Designing a nanobody against a PepSY domain-containing protein

Target, a PepSY domain-containing protein from Eubacteriales: MEEFFKAIEDKIRAAGYQGPLDGEALYDEICDEIEDKENGSYLFLSKKDNGDIFEYKVDVMDEEFNLSYVHITAGDGVFHADFDQ

Starting nanobody, numbered sequentially along the chain: QVQLVETGGGLVQPGGSLRLSCTASGFTFSYANMNWVRQAPGKGLEWLSGIISIGNFKYYADSVKGRFTISRDNAKNTLYLQMNSLQPDDTAVYFCAKSRPGKPGGGDLGALDIWGQGTQVTVSS

Backbone model:
């Protein structure tokens, strides 16, 4: 499980983002956002304590989900991590 | 109707190889986190491997790391376990299982909500 959360963090780091990351907190946030959602594609925004804005693209089907990308707008740039492949 | 069906078990000699299949129906297989678990005679359940839909991340128990390979074919709704270098201690009933929605898997048997019936693997001279 820790390896999975670290892999999420590593993918966002590889996209160039150097701000605070917590892969487990990110995953839990997505799970909370989709908990009562119907099937479909969703875009969630999360403003972090440091002002960075995380945008999650999530596809929901039959109570399962797939994370498509994480897009981050920060003071030092814009970063995009693609999870579809 | 949600269903998992394992196939491919059988008798194999020590050092041999076997590939298990698990065919899924009744849910969106490509979004699901899938797992393999085994139960040796007279023993408890042992989680072996998981594959997480996000990023297609694969996890292995230390006991099988390097010998077993989990994979999935989403077009066929099928989960696989390639087992190499099999030894008598690998003799067990092998189950595929789906993680509960929103659970990543990774060795927590309590997080598994749908189980197949299992397939017997016997490793013997």
């Amino acid at each position: 499980m820790e390896e999975f959360f670290k892999a999420i963090e590593d993918k966002i780091r590889a996209a160039g983002y150097q701000g605070p990351l917590d892969g487990e907190a990110l995953y839990d946030e997505i799970c909370d956002e989709i908990e009562d959602k119907e099937n479909g594609s969703y875009l969630f925004l999360s403003k972090k304590d440091n002002g960075d804005i995380f945008e999650y693209k999530v596809d929901v089907m039959d109570e399962e989900f797939n994370l498509s990308y994480v897009h981050i707008t920060a003071g030092d740039g814009v970063f995009h991590a693609d999870f579809d492949q | 109707q949600v269903q998992l069906v394992e196939t491919g078990g059988g008798l194999v000699q020590p050092g041999g190889s076997l590939r298990l299949s698990c065919t899924a129906s009744g849910f969106t297989f490509s979004y699901a986190n899938m797992n393999w678990v085994r139960q040796a005679p007279g023993k408890g359940l042992e989680w072996l491997s998981g594959i997480i839909s996000i990023g297609n991340f694969k996890y292995y128990a230390d006991s099988v790391k390097g010998r077993f390979t989990i994979s999935r074919d989403n077009a066929k709704n099928t989960l696989y376990l390639q087992m190499n270098s099999l030894q008598p201690d690998d003799t067990a009933v092998y189950f595929c299982a789906k993680s509960r929605p929103g659970k990543p898997g990774g060795g927590d048997l309590g997080a598994l909500d749908i189980w197949g019936q299992g397939t017997q693997v016997t490793v013997s001279s």

All structures and binding effects here are computed predictions, and experiments might show something different.

1. Which better describes the nanobody's K103G variant: a stronger binder than the starting design, or a weaker one? Prediction: a weaker one. The swap removes a long, positive side chain from CDR3. Neither version has a reliable placement on the target, so contacts cannot explain the loss, and the starting design remains the parent sequence.

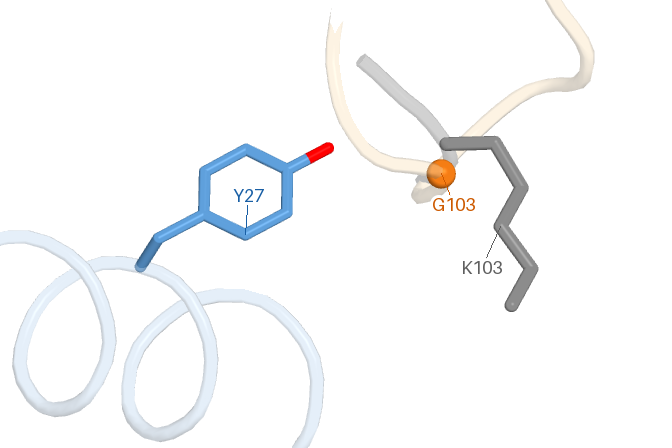
K103G is shown with target Tyr27, the old side chain in gray, the new residue in orange and the target in blue. The close-ups each come from a single predicted structure, whose polar contacts are dashed; the text counts only contacts that most of the models share.

2. Is I52L/P104I a gain-of-affinity pair? Prediction: no, it reduces affinity. One swap moves a side-chain branch in CDR2, while the other trades a rigid CDR3 proline for isoleucine. The binding geometry stays uncertain, and this round cannot separate their effects.

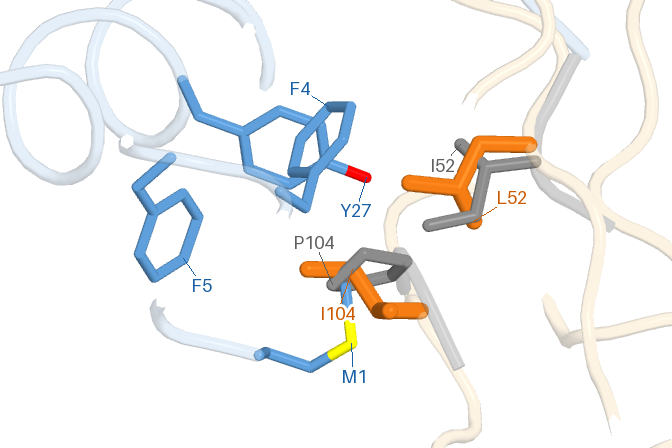
I52L/P104I is shown with target Met1, Phe4, Phe5 and Tyr27.

3. What happens to binding if we go with I52L/F57P? Prediction: it gets weaker. CDR2 loses an aromatic ring and takes on a backbone-restricting proline, which might distort it, but there are no dependable contacts to check.

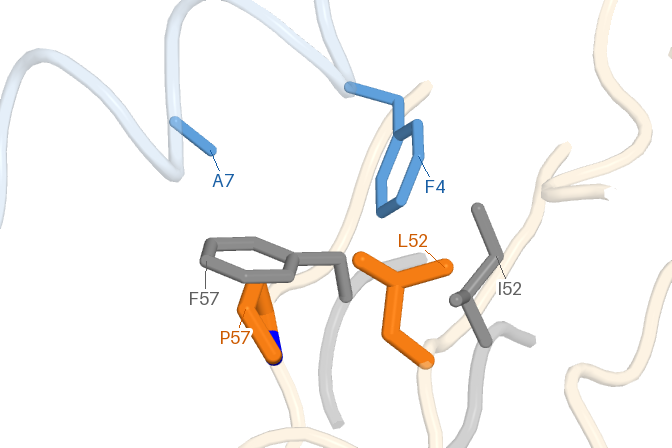
I52L/F57P is shown with target Phe4 and Ala7.

4. Would N33G/G106R make a stronger or a weaker candidate? Prediction: weaker, it seems. CDR1 loses an amide and CDR3 gains a bulky positive charge. The nanobody still finds no definite site, leaving the cause open.

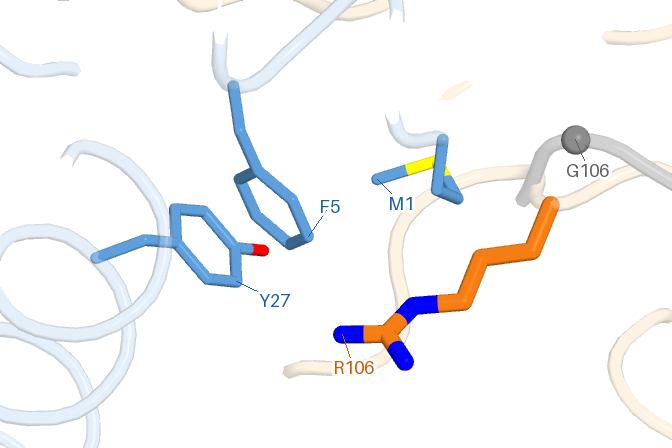
G106R is shown with target Met1, Phe5 and Tyr27.

5. Should we expect Y31R/I54L to keep, gain or lose binding? Prediction: likely to lose it. A charge replaces a ring in CDR1 and a CDR2 hydrophobe changes shape, again without a trustworthy interface to interpret.

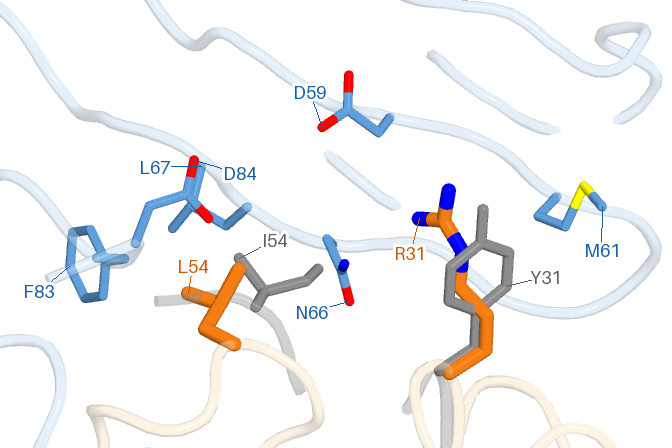
Y31R/I54L is shown with target Asp59, Met61, Leu67 and Phe83, the old binder laid onto the new pose.

6. Is the P104L variant a stronger binder than the parent sequence, or a weaker one? Prediction: a much stronger one. The previously unsettled nanobody now docks, with Leu104 of CDR3 against target Met1, Phe4, Phe5 and Tyr27. Leucine plausibly fills this greasy, aromatic patch, and removing proline may also free the loop to reach it. This variant becomes the parent sequence.

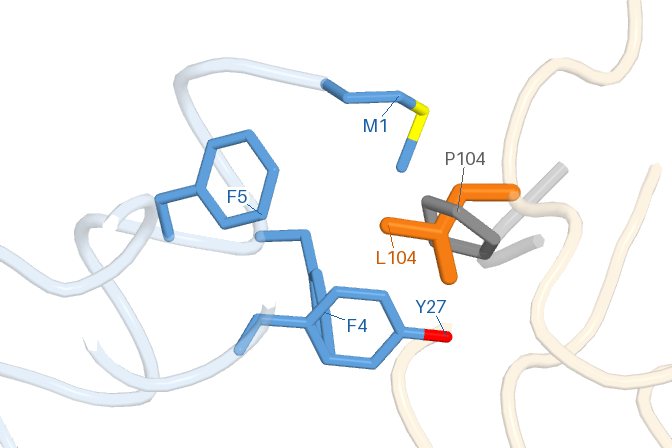
P104L is shown with target Met1, Phe4, Phe5 and Tyr27.

7. Does Y31M/L104P raise affinity? Prediction: no, it reduces it sharply. In the parent sequence, binder Tyr31 lies across target strand residues Asp59 to Met61 and Glu64 to Asn66. Removing both that ring and Leu104 leaves no reliable docking. Restoring proline could account for this alone, so methionine cannot be judged.

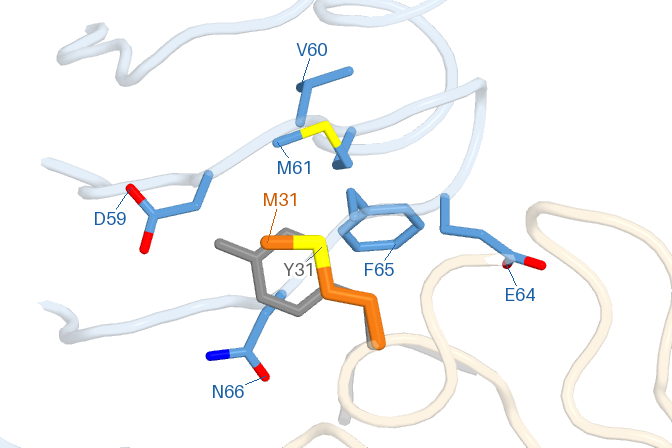
Y31M is shown with target Asp59 to Met61 and Glu64 to Asn66.

8. What happens to binding with P101R/L104Y? Prediction: it gets far weaker. Binder Pro101 rests against target Glu63 and Glu64, where arginine might seem a natural partner, yet the variant has no clear binding position. Proline may shape CDR3, though the larger side chain at binder position 104 could share the blame.

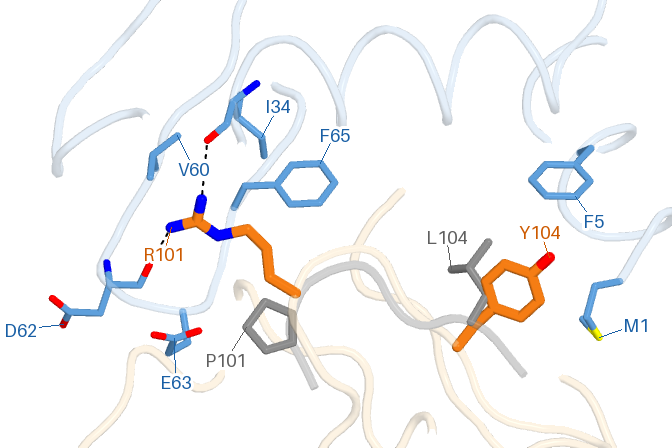
P101R/L104Y is shown with target Met1, Phe5, Asp62, Glu63 and Phe65.

9. Would I52W/K103I be a stronger or a weaker candidate? Prediction: much weaker, it seems. Binder Ile52 leans on target Phe4, while binder Lys103 only grazes target Tyr27. With both replaced, the docking becomes uncertain. Tryptophan may be too large beside the target's ring, but neither swap is tested alone.

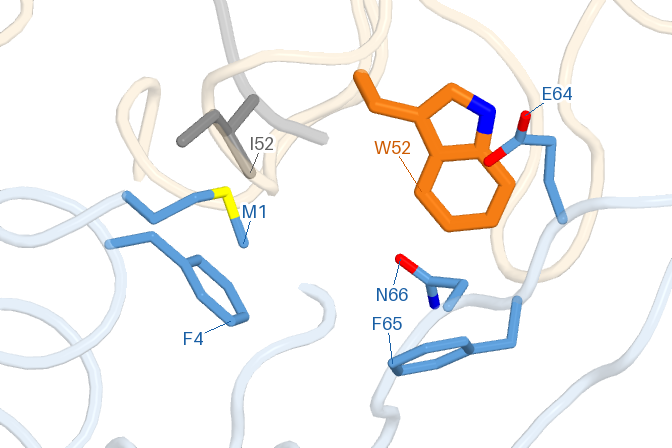
I52W is shown with target Met1, Phe4 and Phe65.

10. Is Y31T/L104A expected to keep, gain or lose binding? Prediction: likely to lose a great deal. Both side chains shrink, one facing the target's strands and the other its aromatic patch, and no dependable complex remains. Lost packing at either site is a reasonable explanation.

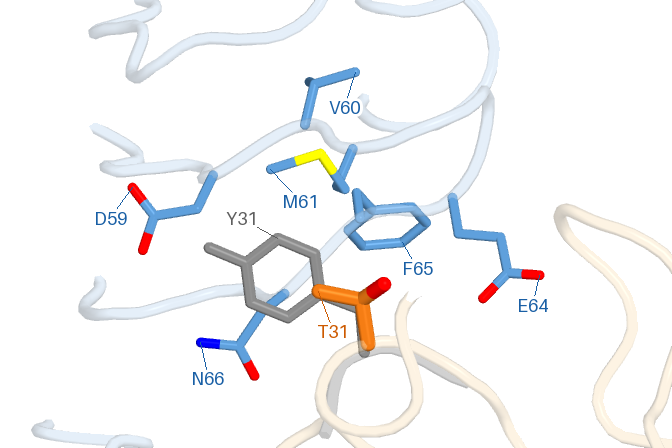
Y31T is shown with target Asp59 to Met61 and Glu64 to Asn66.

11. Which describes N56Y better: a stronger binder than the parent sequence, or a weaker one? Prediction: a far weaker one. Asn56 in CDR2 merely brushes target Gln85, yet tyrosine here unsettles the whole complex. So faint a contact does not explain the loss; asparagine may instead support the loop's turn.

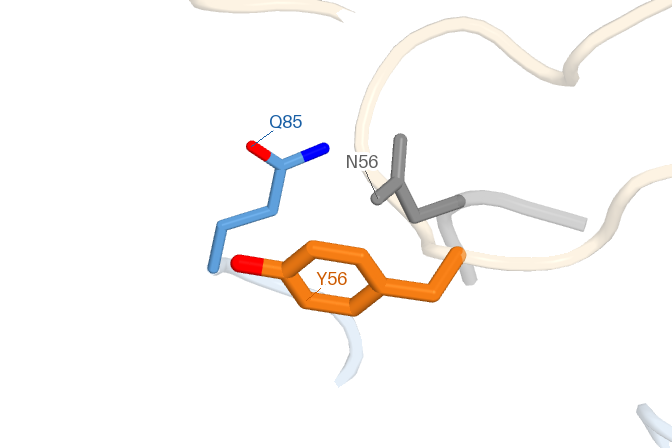
N56Y is shown with target Gln85, the variant laid onto the earlier pose.

12. Is F57L a gain-of-affinity swap? Prediction: no, affinity falls steeply. Binder Phe57 covers Glu3, Phe4 and Ala7 on a target helix, whereas the leucine variant cannot be placed reliably. Being hydrophobic is apparently not enough here, and the broad, flat ring seems to matter.

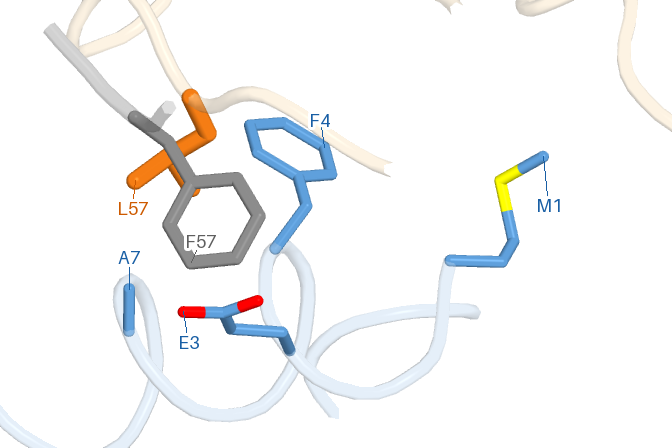
F57L is shown with target Met1, Glu3, Phe4 and Ala7.

13. What happens to binding if we choose A32Y? Prediction: it gets much weaker. Ala32 in CDR1 only just reaches target Glu64, and with tyrosine the defined docking disappears. A light contact need not mean spare room: the ring may crowd the target or the nanobody's own loops.

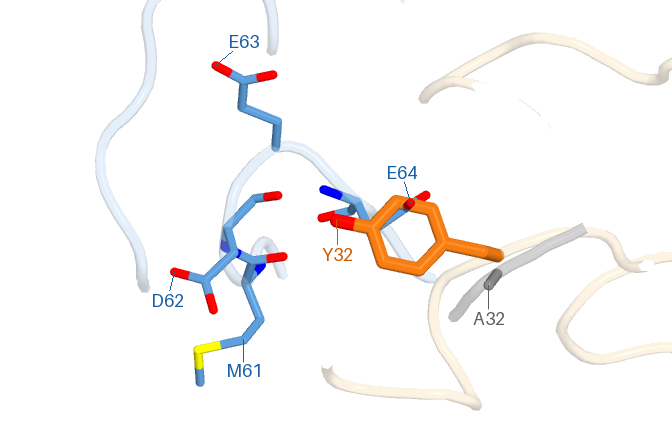
A32Y is shown with target Met61 to Glu64, the variant laid onto the earlier pose.

14. Would G102L/L104Y make a stronger or a weaker candidate? Prediction: weaker, it seems. Binder Tyr104 keeps leucine's partners. Binder Leu102 retains glycine's backbone hydrogen bond to target Tyr27, adds another to Glu64, and meets target Cys31, Ile34 and Phe65. Binder Ile54 also reaches that phenylalanine. These added contacts do not explain the decline, though the extra bulk might strain CDR3.

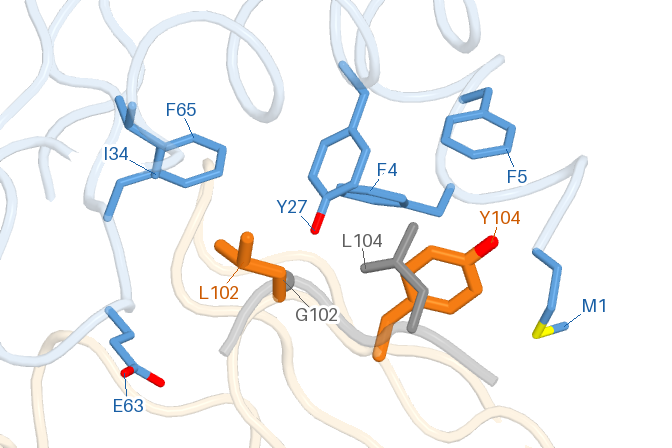
G102L/L104Y is shown with target Phe4, Phe5, Tyr27, Ile34 and Phe65.

15. Should L104I keep, gain or lose binding? Prediction: likely to lose it. Isoleucine touches the same target residues, Met1, Phe4, Phe5 and Tyr27, so its branch nearer the backbone presumably fits less well. This variant still docks, and differs from that of round 2 only in keeping binder Ile52, which argues against leucine at position 52.

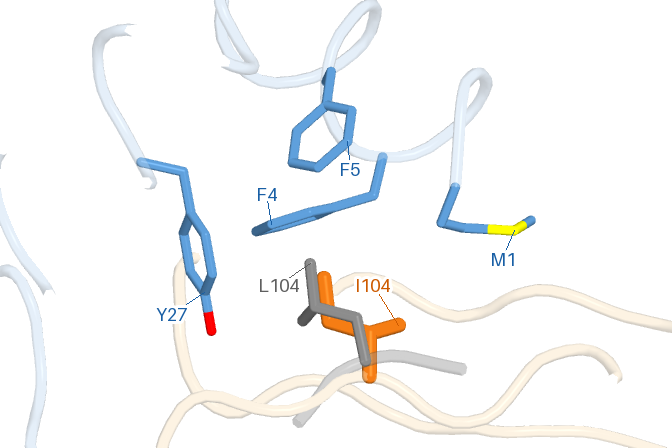
L104I is shown with target Met1, Phe4, Phe5 and Tyr27.

16. Is Y31F/L104P a stronger binder than the parent sequence, or a weaker one? Prediction: a much weaker one. Binder position 31 keeps the ring that faces the target's strands, but Leu104 is gone from the aromatic patch and the placement is again uncertain. As in round 7, proline is the likely cause.

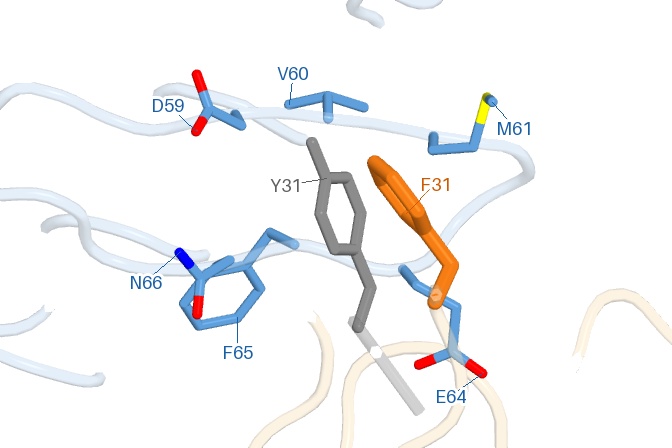
Y31F is shown with target Asp59 to Met61 and Glu64 to Asn66.

17. Does S53Y/K103W improve affinity? Prediction: no, it greatly reduces it. Binder Ser53 and Lys103 make only glancing contact with target Phe65 and Tyr27, respectively. Although new rings could in principle stack on those aromatics, no convincing complex forms. Either replacement may be too bulky.

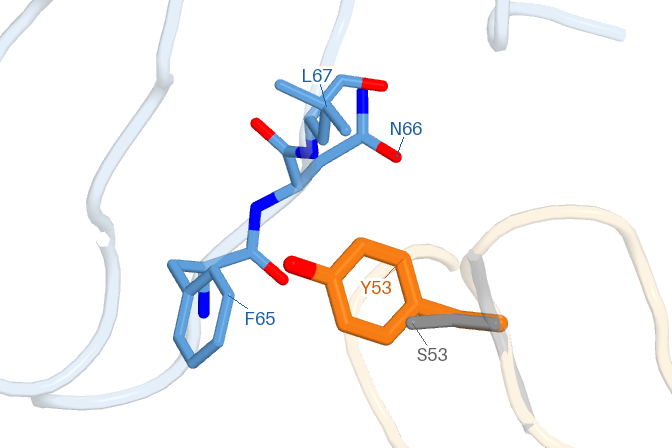
S53Y is shown with target Phe65, Asn66 and Leu67, the variant laid onto the earlier pose.

18. What happens to binding if we go with Y31F/G55L? Prediction: it improves greatly. Binder Phe31 keeps all of tyrosine's partners, suggesting the hydroxyl is dispensable. In CDR2, Gly55 scarcely reaches target Phe83, whereas Leu55 nestles against it and against target helix residues Ala7, Ile8 and Lys11. This new nonpolar packing is a plausible source of the gain, although G55L is never tested alone. Both swaps join the parent sequence.

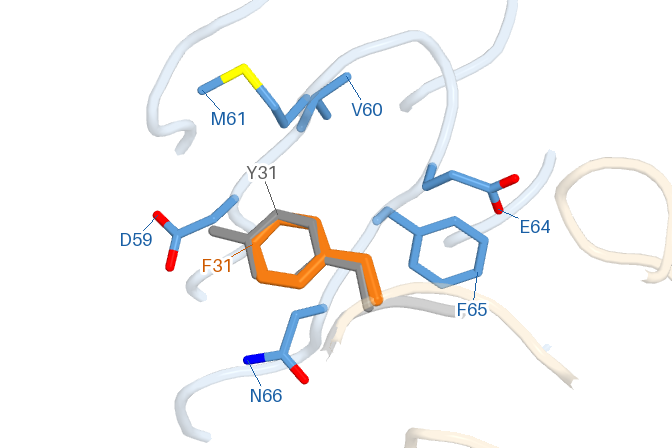
Y31F is shown with target Asp59 to Met61 and Glu64 to Asn66.

19. Would L55Y/Y59F be a stronger or a weaker candidate? Prediction: far weaker, it seems. Binder Tyr55 retains target Lys11 but loses Ala7, Ile8 and Phe83. Binder Phe59 meets target Met1 just as tyrosine does, and binder Ile54 gains contact with target Phe65. The lost packing points toward a poor fit at position 55, without clearing the other swap.

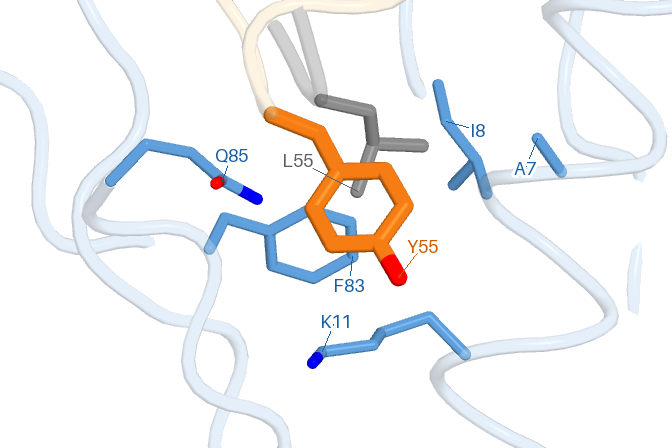
L55Y is shown with target Ala7, Ile8, Lys11 and Phe83.

The best design is that of round 18, which carries Y31F/G55L/P104L and is predicted to bind far better than the start, through a confidently modelled interface.

Final nanobody: QVQLVETGGGLVQPGGSLRLSCTASGFTFSFANMNWVRQAPGKGLEWLSGIISILNFKYYADSVKGRFTISRDNAKNTLYLQMNSLQPDDTAVYFCAKSRPGKLGGGDLGALDIWGQGTQVTVSS

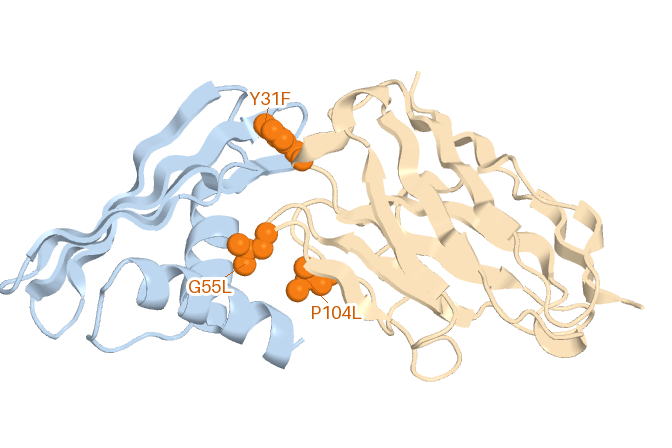
The final complex is shown with the target pale blue, the binder pale orange and the side chains of Y31F/G55L/P104L as orange spheres.

What, then, does this target want? The predictions favor hydrophobic side chains of well-matched shape. Binder Leu104 suits the patch of target Met1, Phe4, Phe5 and Tyr27, binder Leu55 spans the target's helix and Phe83, and a ring at binder position 31 covers the target's strands. Binder Ile52, Ile54 and Phe57 gather around target Phe4, with binder Tyr59 against target Met1.

Polar links complete the modelled interface: binder Thr28 hydrogen-bonds to target Asp62, binder Lys98 forms a salt bridge with target Glu64, and binder Gly102 makes a backbone hydrogen bond to target Tyr27.

On the binder, the predictions disfavor proline or isoleucine at 104, leucine at 52 or 57, and tyrosine at 32 or 56. On the less certain evidence of paired swaps, they also favor keeping Pro101 and Gly102 and avoiding large rings at 52, 53, 55 and 103.